Q: The target is an HTH cro/C1-type domain-containing protein, with this sequence: MTDAHEAPTAIDQIGPRLRDERIRAGISQRELARRLGLSPSLISQLESGQSKPSVGTLYAIVTELGVSLDRVIRGDDGPGARAPVSHSPARSPLVHPADRHTIELDSGVRWEELTATTEQDVDFLLATYEVGGASTPDQTLMRHHGREYGYVISGRLGIQIGFDEYLLETGDSIAFDSTAPHRLFNRGDVPVRAVWFVAGRDGDGRRAAPSPHG

The starting minibinder is: MSEEEEEEELTEEELKEYEKEIEEEEKEIDEEEEDSEEKDLMYRLIQTIKQLLEYYKEYSKKDKPPGHFKKRLKKLMRQLKKYRRYLRRRR

This is the structural model for those sequences.
Amino acid sequence: MTDAHEAPTAIDQIGPRLRDERIRAGISQRELARRLGLSPSLISQLESGQSKPSVGTLYAIVTELGVSLDRVIRGDDGPGARAPVSHSPARSPLVHPADRHTIELDSGVRWEELTATTEQDVDFLLATYEVGGASTPDQTLMRHHGREYGYVISGRLGIQIGFDEYLLETGDSIAFDSTAPHRLFNRGDVPVRAVWFVAGRDGDGRRAAPSPHG
Amino acid sequence: MSEEEEEEELTEEELKEYEKEIEEEEKEIDEEEEDSEEKDLMYRLIQTIKQLLEYYKEYSKKDKPPGHFKKRLKKLMRQLKKYRRYLRRRR
């Protein structure tokens, strides 16, 4: 038997949704992998649901395909997926904790959406980094359009921005240009919980990222 | 006191050398058969170094890069060379 919960079947729809968006963009798996500097086997595993994406890989894919993170997480247009039973109607601006769309990501990261409706240009998240968790595996970094704003509710969050590292204690906040290479990680001994807000990711940020292609 | 001027910035020649090494490593990894986690991690390291080299160049257009940028990039380049040697031995 599994741990405390059944596999999150509705959340596991991330892979098929990524595949649908790639196909809509008219791009093969191999071409997407080439553009992102990833292996075709990884793209295939993600789309089939055999593997979960890391934070970095998810952002890279949605940025390259020009789709909102919400479309992939919520699947508002997705076949068969029903929104969870909600204590708030979809039109309400209020989101109760029990109604959050939740995604488990690779490397010990969980996101919970804090917005009630689909947002095209904003990610407003409660992020959990388990002990040893990170937004990317090993030393890899993320870059995307927009700006990020974080506030640490509990735990100690490490952040690399460019060549610099910062340690955010409980109650600390940070703001930075997402086009700087960055990585979030928990080298502490307790889980990190942080509010994370990303604005302008869909290409309307203050500065376009350098081309992700060589 | 004797301070190392070299630790402050990468020269244009050093940047070109790093870019050349990265292109060579990327070409070699593209030619490898796909069959290991080490290959995937090395590919990610190559992409990370490319991103940091590009960031270094962008930064240099605005401000003088701090010396620790160079030190960290040198460390990553050494790590890349270690993985390169590992992959070559498997052939």

A: All structures and binding effects here are computed predictions, not experimental measurements.

Q: What does Glu14→His + Leu52→Asn do to the binder?

A: It is predicted to weaken binding sharply. Leu52, on helix 2, starts against target Leu141, Phe163 and Pro181, while Glu14 has no lasting contact. The mutant cannot be placed reliably on the target. Putting a polar amide in that hydrophobic patch is the likelier cause, though the edits are not separated.

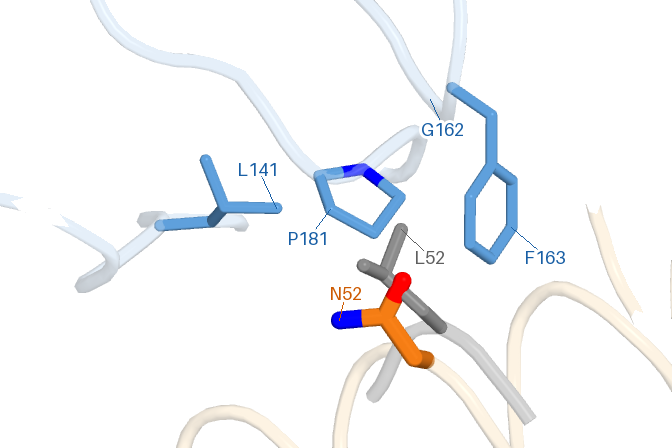
Leu52→Asn, with the old side chain gray, the new one orange, and target Leu141, Gly162, Phe163 and Pro181 blue. Each close-up shows one of several predicted models, with close polar atoms joined by dashes; some don't hold up in repeat predictions, and the text doesn't count them.

Q: And Thr11→Ser?

A: This mutant scores below the incumbent, which is still the starting design. Neither side chain at this loop position keeps contact with the target. Elsewhere, binder His68 loses its hydrogen bond to target Asp164, but the contacts do not show why.

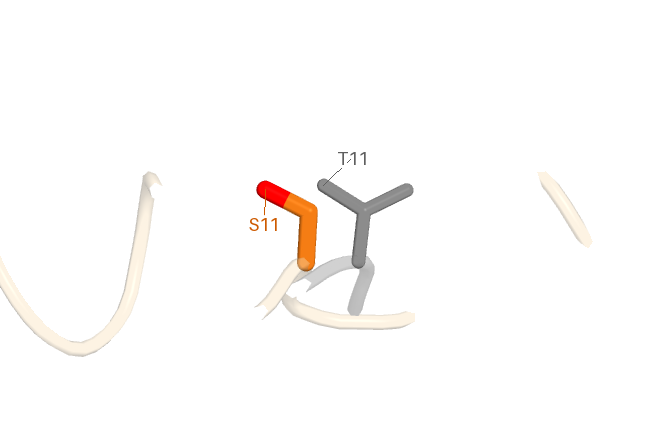
Thr11→Ser, with no target residue near enough to draw.

Q: How does Glu34→Gln + Gln47→Arg + Leu52→Arg + Glu54→Arg fare?

A: It scores far below the incumbent, and its bound position is uncertain. Originally, loop residue Glu34 has no stable partner, Gln47 grazes target Gly37, and Glu54 grazes target Arg143. Binder Arg52 would bring charge into the hydrophobic patch, and Arg54 might repel target Arg143, but no single edit can be blamed.

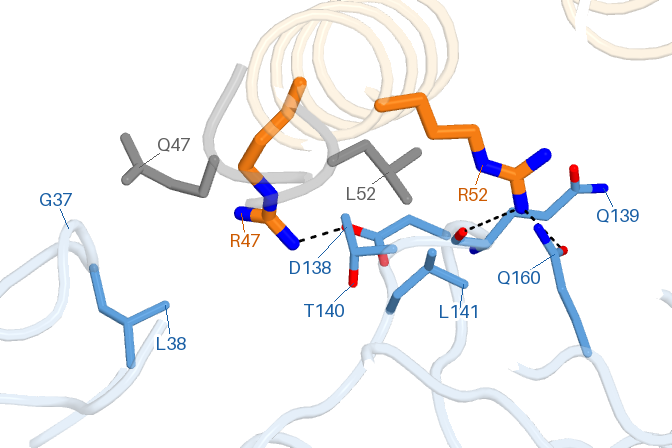
Leu52→Arg + Gln47→Arg, near target Gly37, Leu38, Thr140 and Leu141.

Q: What about Asp40→Asn + Leu52→Val?

A: Predicted binding is about unchanged, so the incumbent stays. On helix 2, Asn40 turns a faint contact with target Ser39 into a hydrogen bond. Valine keeps position 52 hydrophobic but is shorter, and only brushes target Leu141. The gain and loss may cancel.

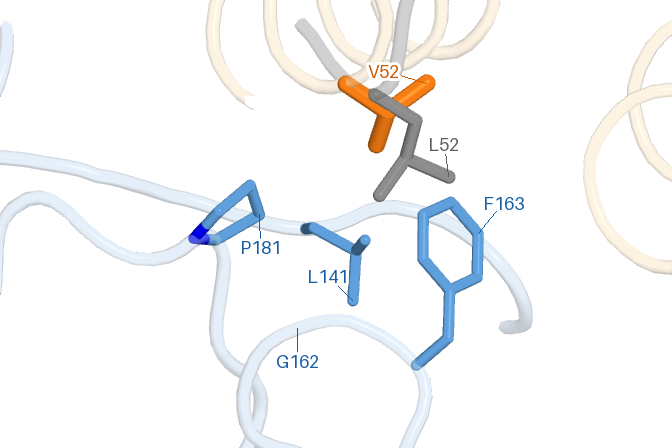
Leu52→Val, beside target Leu141, Gly162, Phe163 and Pro181.

Q: What follows from Arg44→Lys + Tyr56→Leu + Lys62→Asn + Phe69→Leu?

A: A large drop in predicted binding, with no dependable model of the complex. In the incumbent, Arg44 rests on target Pro137 and Thr140, Tyr56 and Phe69 meet target Phe163, and Lys62 has no regular partner. Removing aromatic rings from around Phe163 is a plausible cause, although the other edits could contribute.

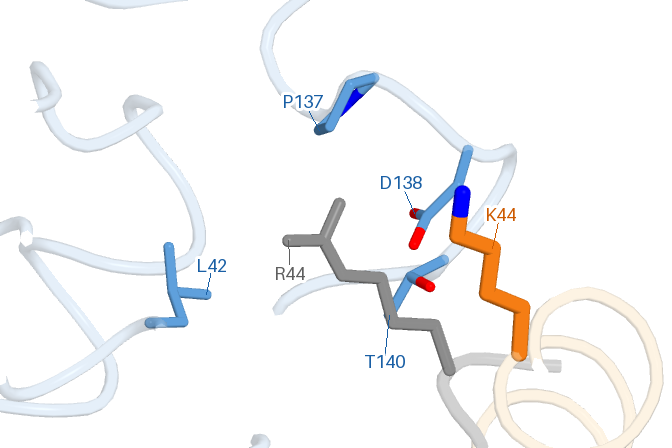
Arg44→Lys, with target Leu42, Pro137, Asp138 and Thr140.

Q: And Lys62→Glu alone?

A: It is predicted to weaken binding. This helix 2 position holds no steady contact with either charge, yet binder Tyr56 leaves target Phe163 and binder His68 loses its hydrogen bond to target Asp164. The charge reversal may act indirectly.

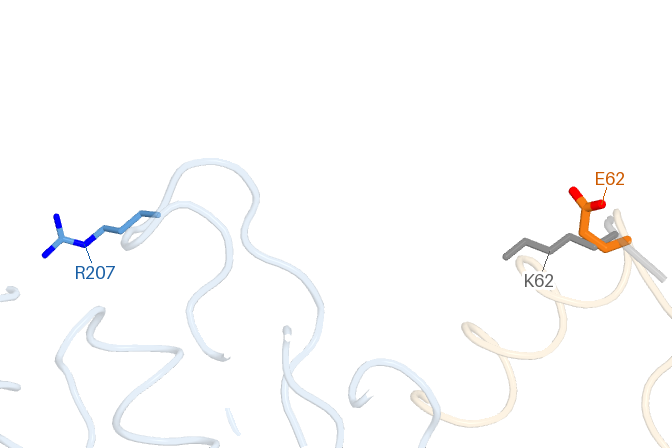
Lys62→Glu, with target Arg207.

Q: What happens with Glu6→Lys + Arg44→Phe + Gln47→Asn + Gln79→Leu?

A: The mutant scores above the incumbent, and all four edits carry forward. Phe44 keeps the contacts with target Pro137 and Thr140 and adds target Leu38 and Leu42, natural partners for a nonpolar ring. Where Gln47 only skimmed target Gly37, the shorter Asn47 sits against it and hydrogen-bonds to the backbone of target Leu36 and Gly37. On helix 3, Leu79 makes fuller contact with target Gln139, while loop position 6 remains unengaged.

Elsewhere, binder Gln51 reaches target Met142, and binder Tyr59 and Pro66 meet target Phe163. Binder Arg72 stops packing there, and His68 loses its bond to target Asp164. The credit belongs to the edits as a set.

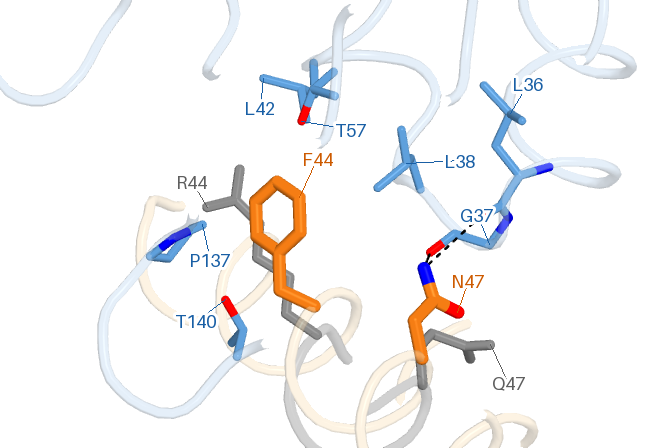
Arg44→Phe + Gln47→Asn, among target Leu36, Gly37, Leu38, Leu42, Pro137 and Thr140.

Q: From there, what does Phe44→Trp + Gln51→Glu do?

A: It is predicted to weaken binding greatly. The bulkier Trp44 keeps target Leu38 and Thr140 but trades target Leu42 and Pro137 for Gly56 and Thr57, and binder Asn47 loses its backbone hydrogen bonds. Glu51, on helix 2, gives up target Met142 and forms a salt bridge with target Arg143. A new charge pair evidently does not guarantee a net gain.

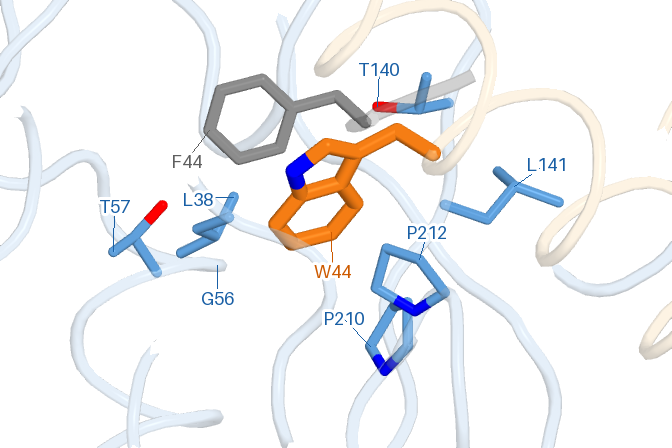
Phe44→Trp, near target Leu38, Gly56, Thr57 and Thr140.

Q: How about Gln51→Gly + Tyr83→Lys?

A: This pair is predicted to strengthen binding and gives the new incumbent. Gln51 lay against target Met142 and Arg143; glycine only grazes target Arg143 and Pro181. Position 83, on helix 3, has no consistent contact either way.

Binder Asp35 gains a hydrogen bond to the backbone of target Ser41, Asp40 meets target Leu42, and Leu52 adds target Gly162, although some contacts go, including that of binder Tyr59 with target Phe163. Removing the side chain at 51 may let the helix settle differently, but Lys83 could also matter.

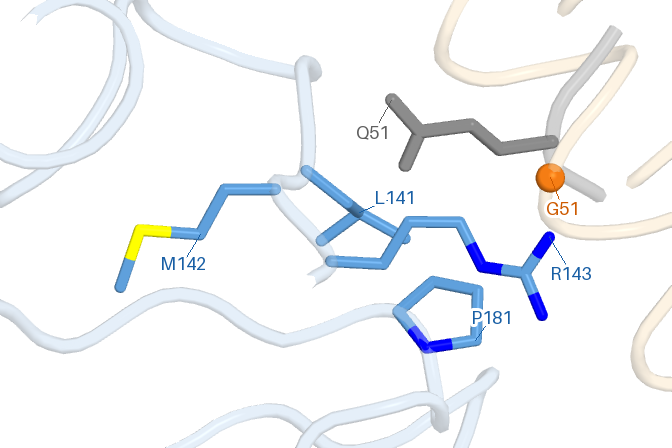
Gln51→Gly, beside target Leu141, Met142, Arg143 and Pro181.

Q: What is the result of Tyr43→Trp + Thr48→Phe?

A: It scores far below the incumbent, and no convincing bound arrangement emerges. On helix 2, Tyr43 had rested on target Gly37 and Leu38. Thr48 had fitted against target Thr140 and Leu141, hydrogen-bonding to the latter's backbone. A phenylalanine side chain cannot make that bond, and either larger residue may crowd the interface.

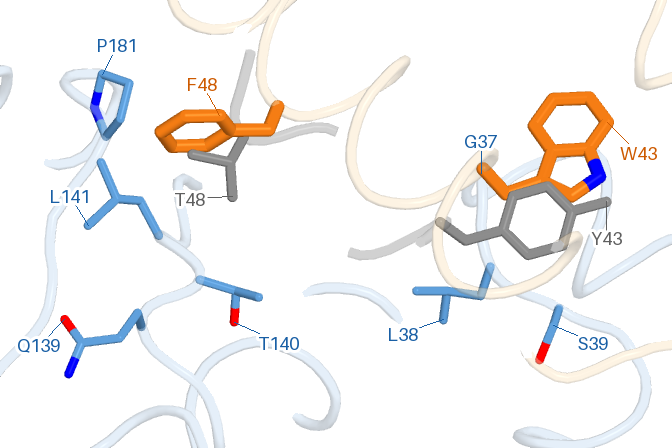
Tyr43→Trp + Thr48→Phe, with target Gly37, Leu38, Ser39, Thr140 and Leu141.

Q: And Phe44→Met?

A: It scores about level with the incumbent, so Phe44 stays. Flexible, nonpolar methionine retains target Leu38, Pro137 and Thr140 but not Leu42. Binder Asp40 gains a hydrogen bond to the backbone of target Ser39, while Asn47 loses its bond to target Gly37. A ring seems unnecessary here.

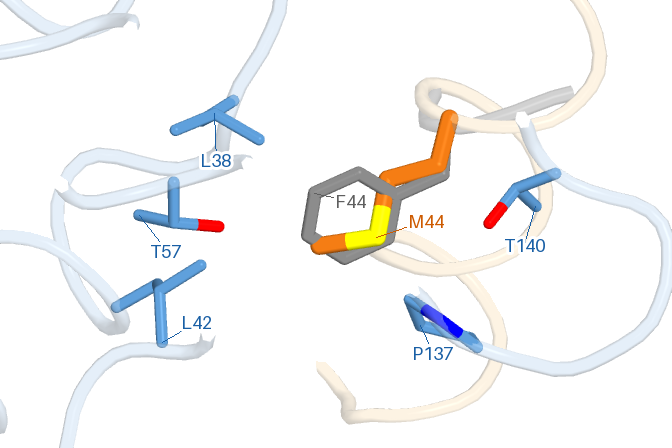
Phe44→Met, among target Leu38, Leu42, Thr57, Pro137 and Thr140.

Q: What comes of Leu45→Val + Asn47→Gln + Tyr55→Gln + Arg72→Thr?

A: Predicted binding falls steeply, and the mutant has no trustworthy placement. Every edit alters an interface residue. Leu45 had touched target Gln139 and Thr140, Asn47 had bonded to the target backbone, and Tyr55 had covered target Gly162, Ala180 and Pro181. From helix 3, Arg72 had lain against target Phe163 and bonded to its backbone. Losing tyrosine's broad face may be costly, but the effects cannot be untangled.

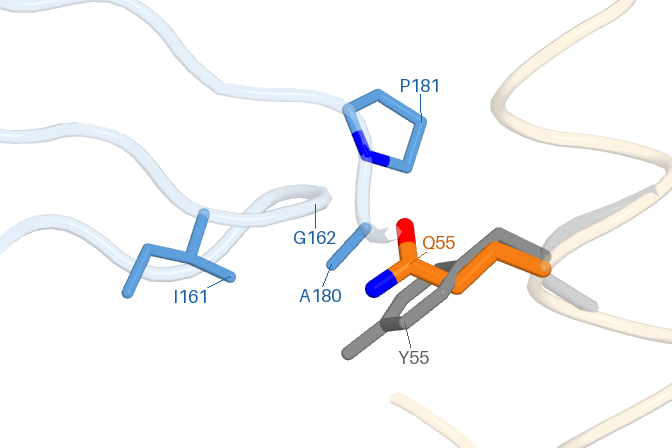
Tyr55→Gln, overlaid on the incumbent's pose, with target Ile161, Gly162, Ala180 and Pro181.

Q: What about Phe44→Gly + Glu54→Asp?

A: Predicted binding hardly moves, and neither edit is kept. Gly44 gives up the ring's packing and merely brushes target Thr140. Asp54, on helix 2, forms a salt bridge with target Arg143, which Glu54 scarcely reaches in the incumbent. The bridge may compensate, or Phe44 may matter less than its contacts suggest.

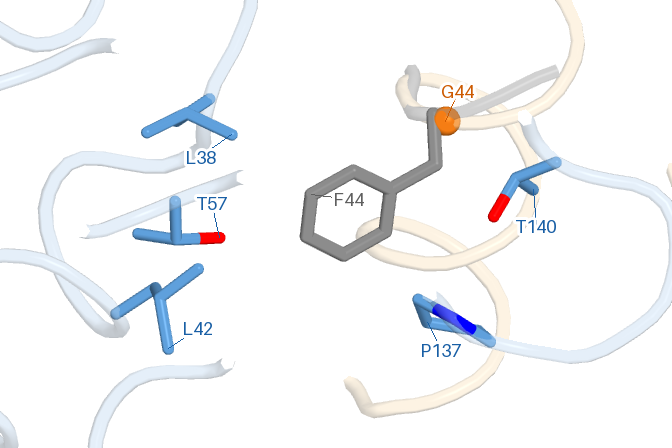
Phe44→Gly, with target Leu38, Leu42, Thr57, Pro137 and Thr140.

Q: How does Phe44→Trp do by itself?

A: It roughly ties with the incumbent and is not adopted. Trp44 keeps target Pro137 and Thr140, exchanging target Leu38 and Leu42 for Gly56, Thr136 and Met142. Binder Asn47 again loses its backbone bonds, while Asp40 bonds to target Ser39 and Leu76 meets target Gln139. The earlier drop may therefore reflect Glu51 or its combination with tryptophan, though the surrounding design has changed.

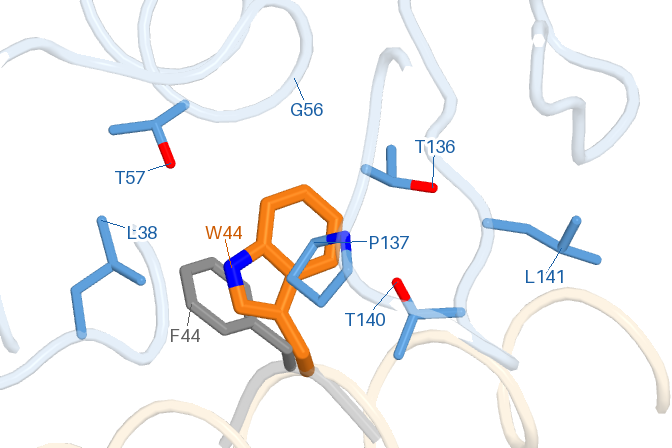
Phe44→Trp, near target Gly56, Thr136, Pro137 and Thr140.

Q: And Leu73→Ile?

A: It is predicted to strengthen binding, and this mutant becomes the incumbent. On helix 3, leucine hardly reached target Phe163, whereas isoleucine sits against it. Branching closer to the backbone probably gives a better fit to the ring. Binder Leu41 also meets target Pro137, His68 regains its bond to target Asp164, and Arg72 moves its hydrogen bond from target Phe163 to Gln139.

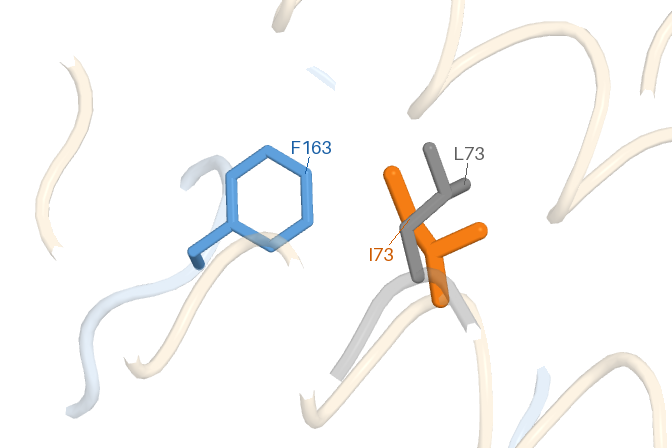
Leu73→Ile, beside target Phe163.

Q: What does Glu26→Tyr do?

A: It leaves predicted binding about the same, so the incumbent stands. On helix 1, Glu26 had no persistent contact. Tyrosine reaches target Gly37, but binder Leu41 loses target Pro137, perhaps offsetting it.

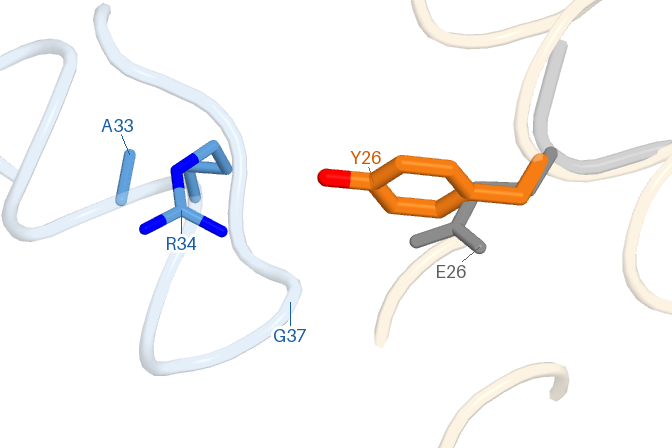
Glu26→Tyr, with target Ala33, Arg34 and Gly37.

Q: Which design is best overall?

A: The one carrying Glu6→Lys + Arg44→Phe + Gln47→Asn + Gln51→Gly + Leu73→Ile + Gln79→Leu + Tyr83→Lys. It scores far above the start, and its interface is predicted with confidence.

Its sequence is: MSEEEKEEELTEEELKEYEKEIEEEEKEIDEEEEDSEEKDLMYFLINTIKGLLEYYKEYSKKDKPPGHFKKRIKKLMRLLKKKRRYLRRRR

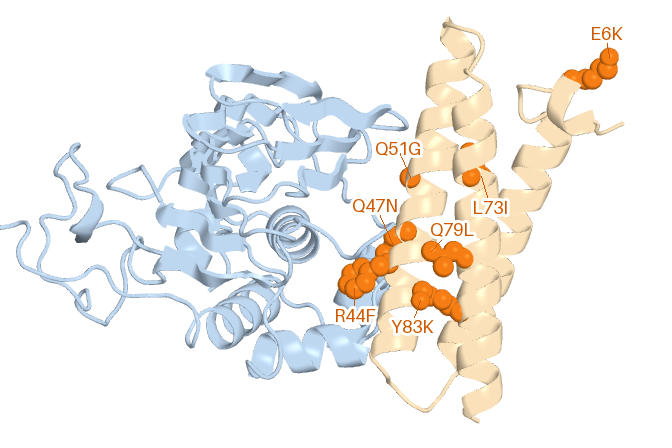
The whole complex, with the target pale blue, the binder pale orange, and side chains that differ from the start as orange spheres.

Q: What does this target want from a binder?

A: The predictions favor a hydrophobic cover over target Leu141, Phe163 and Pro181. Binder Leu52 and Tyr55 supply much of it, with aromatic Tyr56 and Phe69 and branched Ile73 gathered around Phe163. Of the retained edits, only Leu73→Ile shows a benefit on its own.

Along helix 2, they favor compact polar residues that bond to the target backbone, Asn47 and Thr48, together with Gly51. Nonpolar Phe44 spans target Leu38, Leu42 and Pro137, though methionine and tryptophan score similarly. In the best design, binder Asp35, Asp40, Glu54 and His68 add polar links to target Ser41, Ser39, Arg143 and Asp164, respectively.

The predictions disfavor combinations that put a polar or charged residue at binder position 52, enlarge 43 and 48, strip rings from 55, 56 or 69, or pair Trp44 with Glu51. They also disfavor Ser11 and Glu62, even though neither holds a steady contact with the target.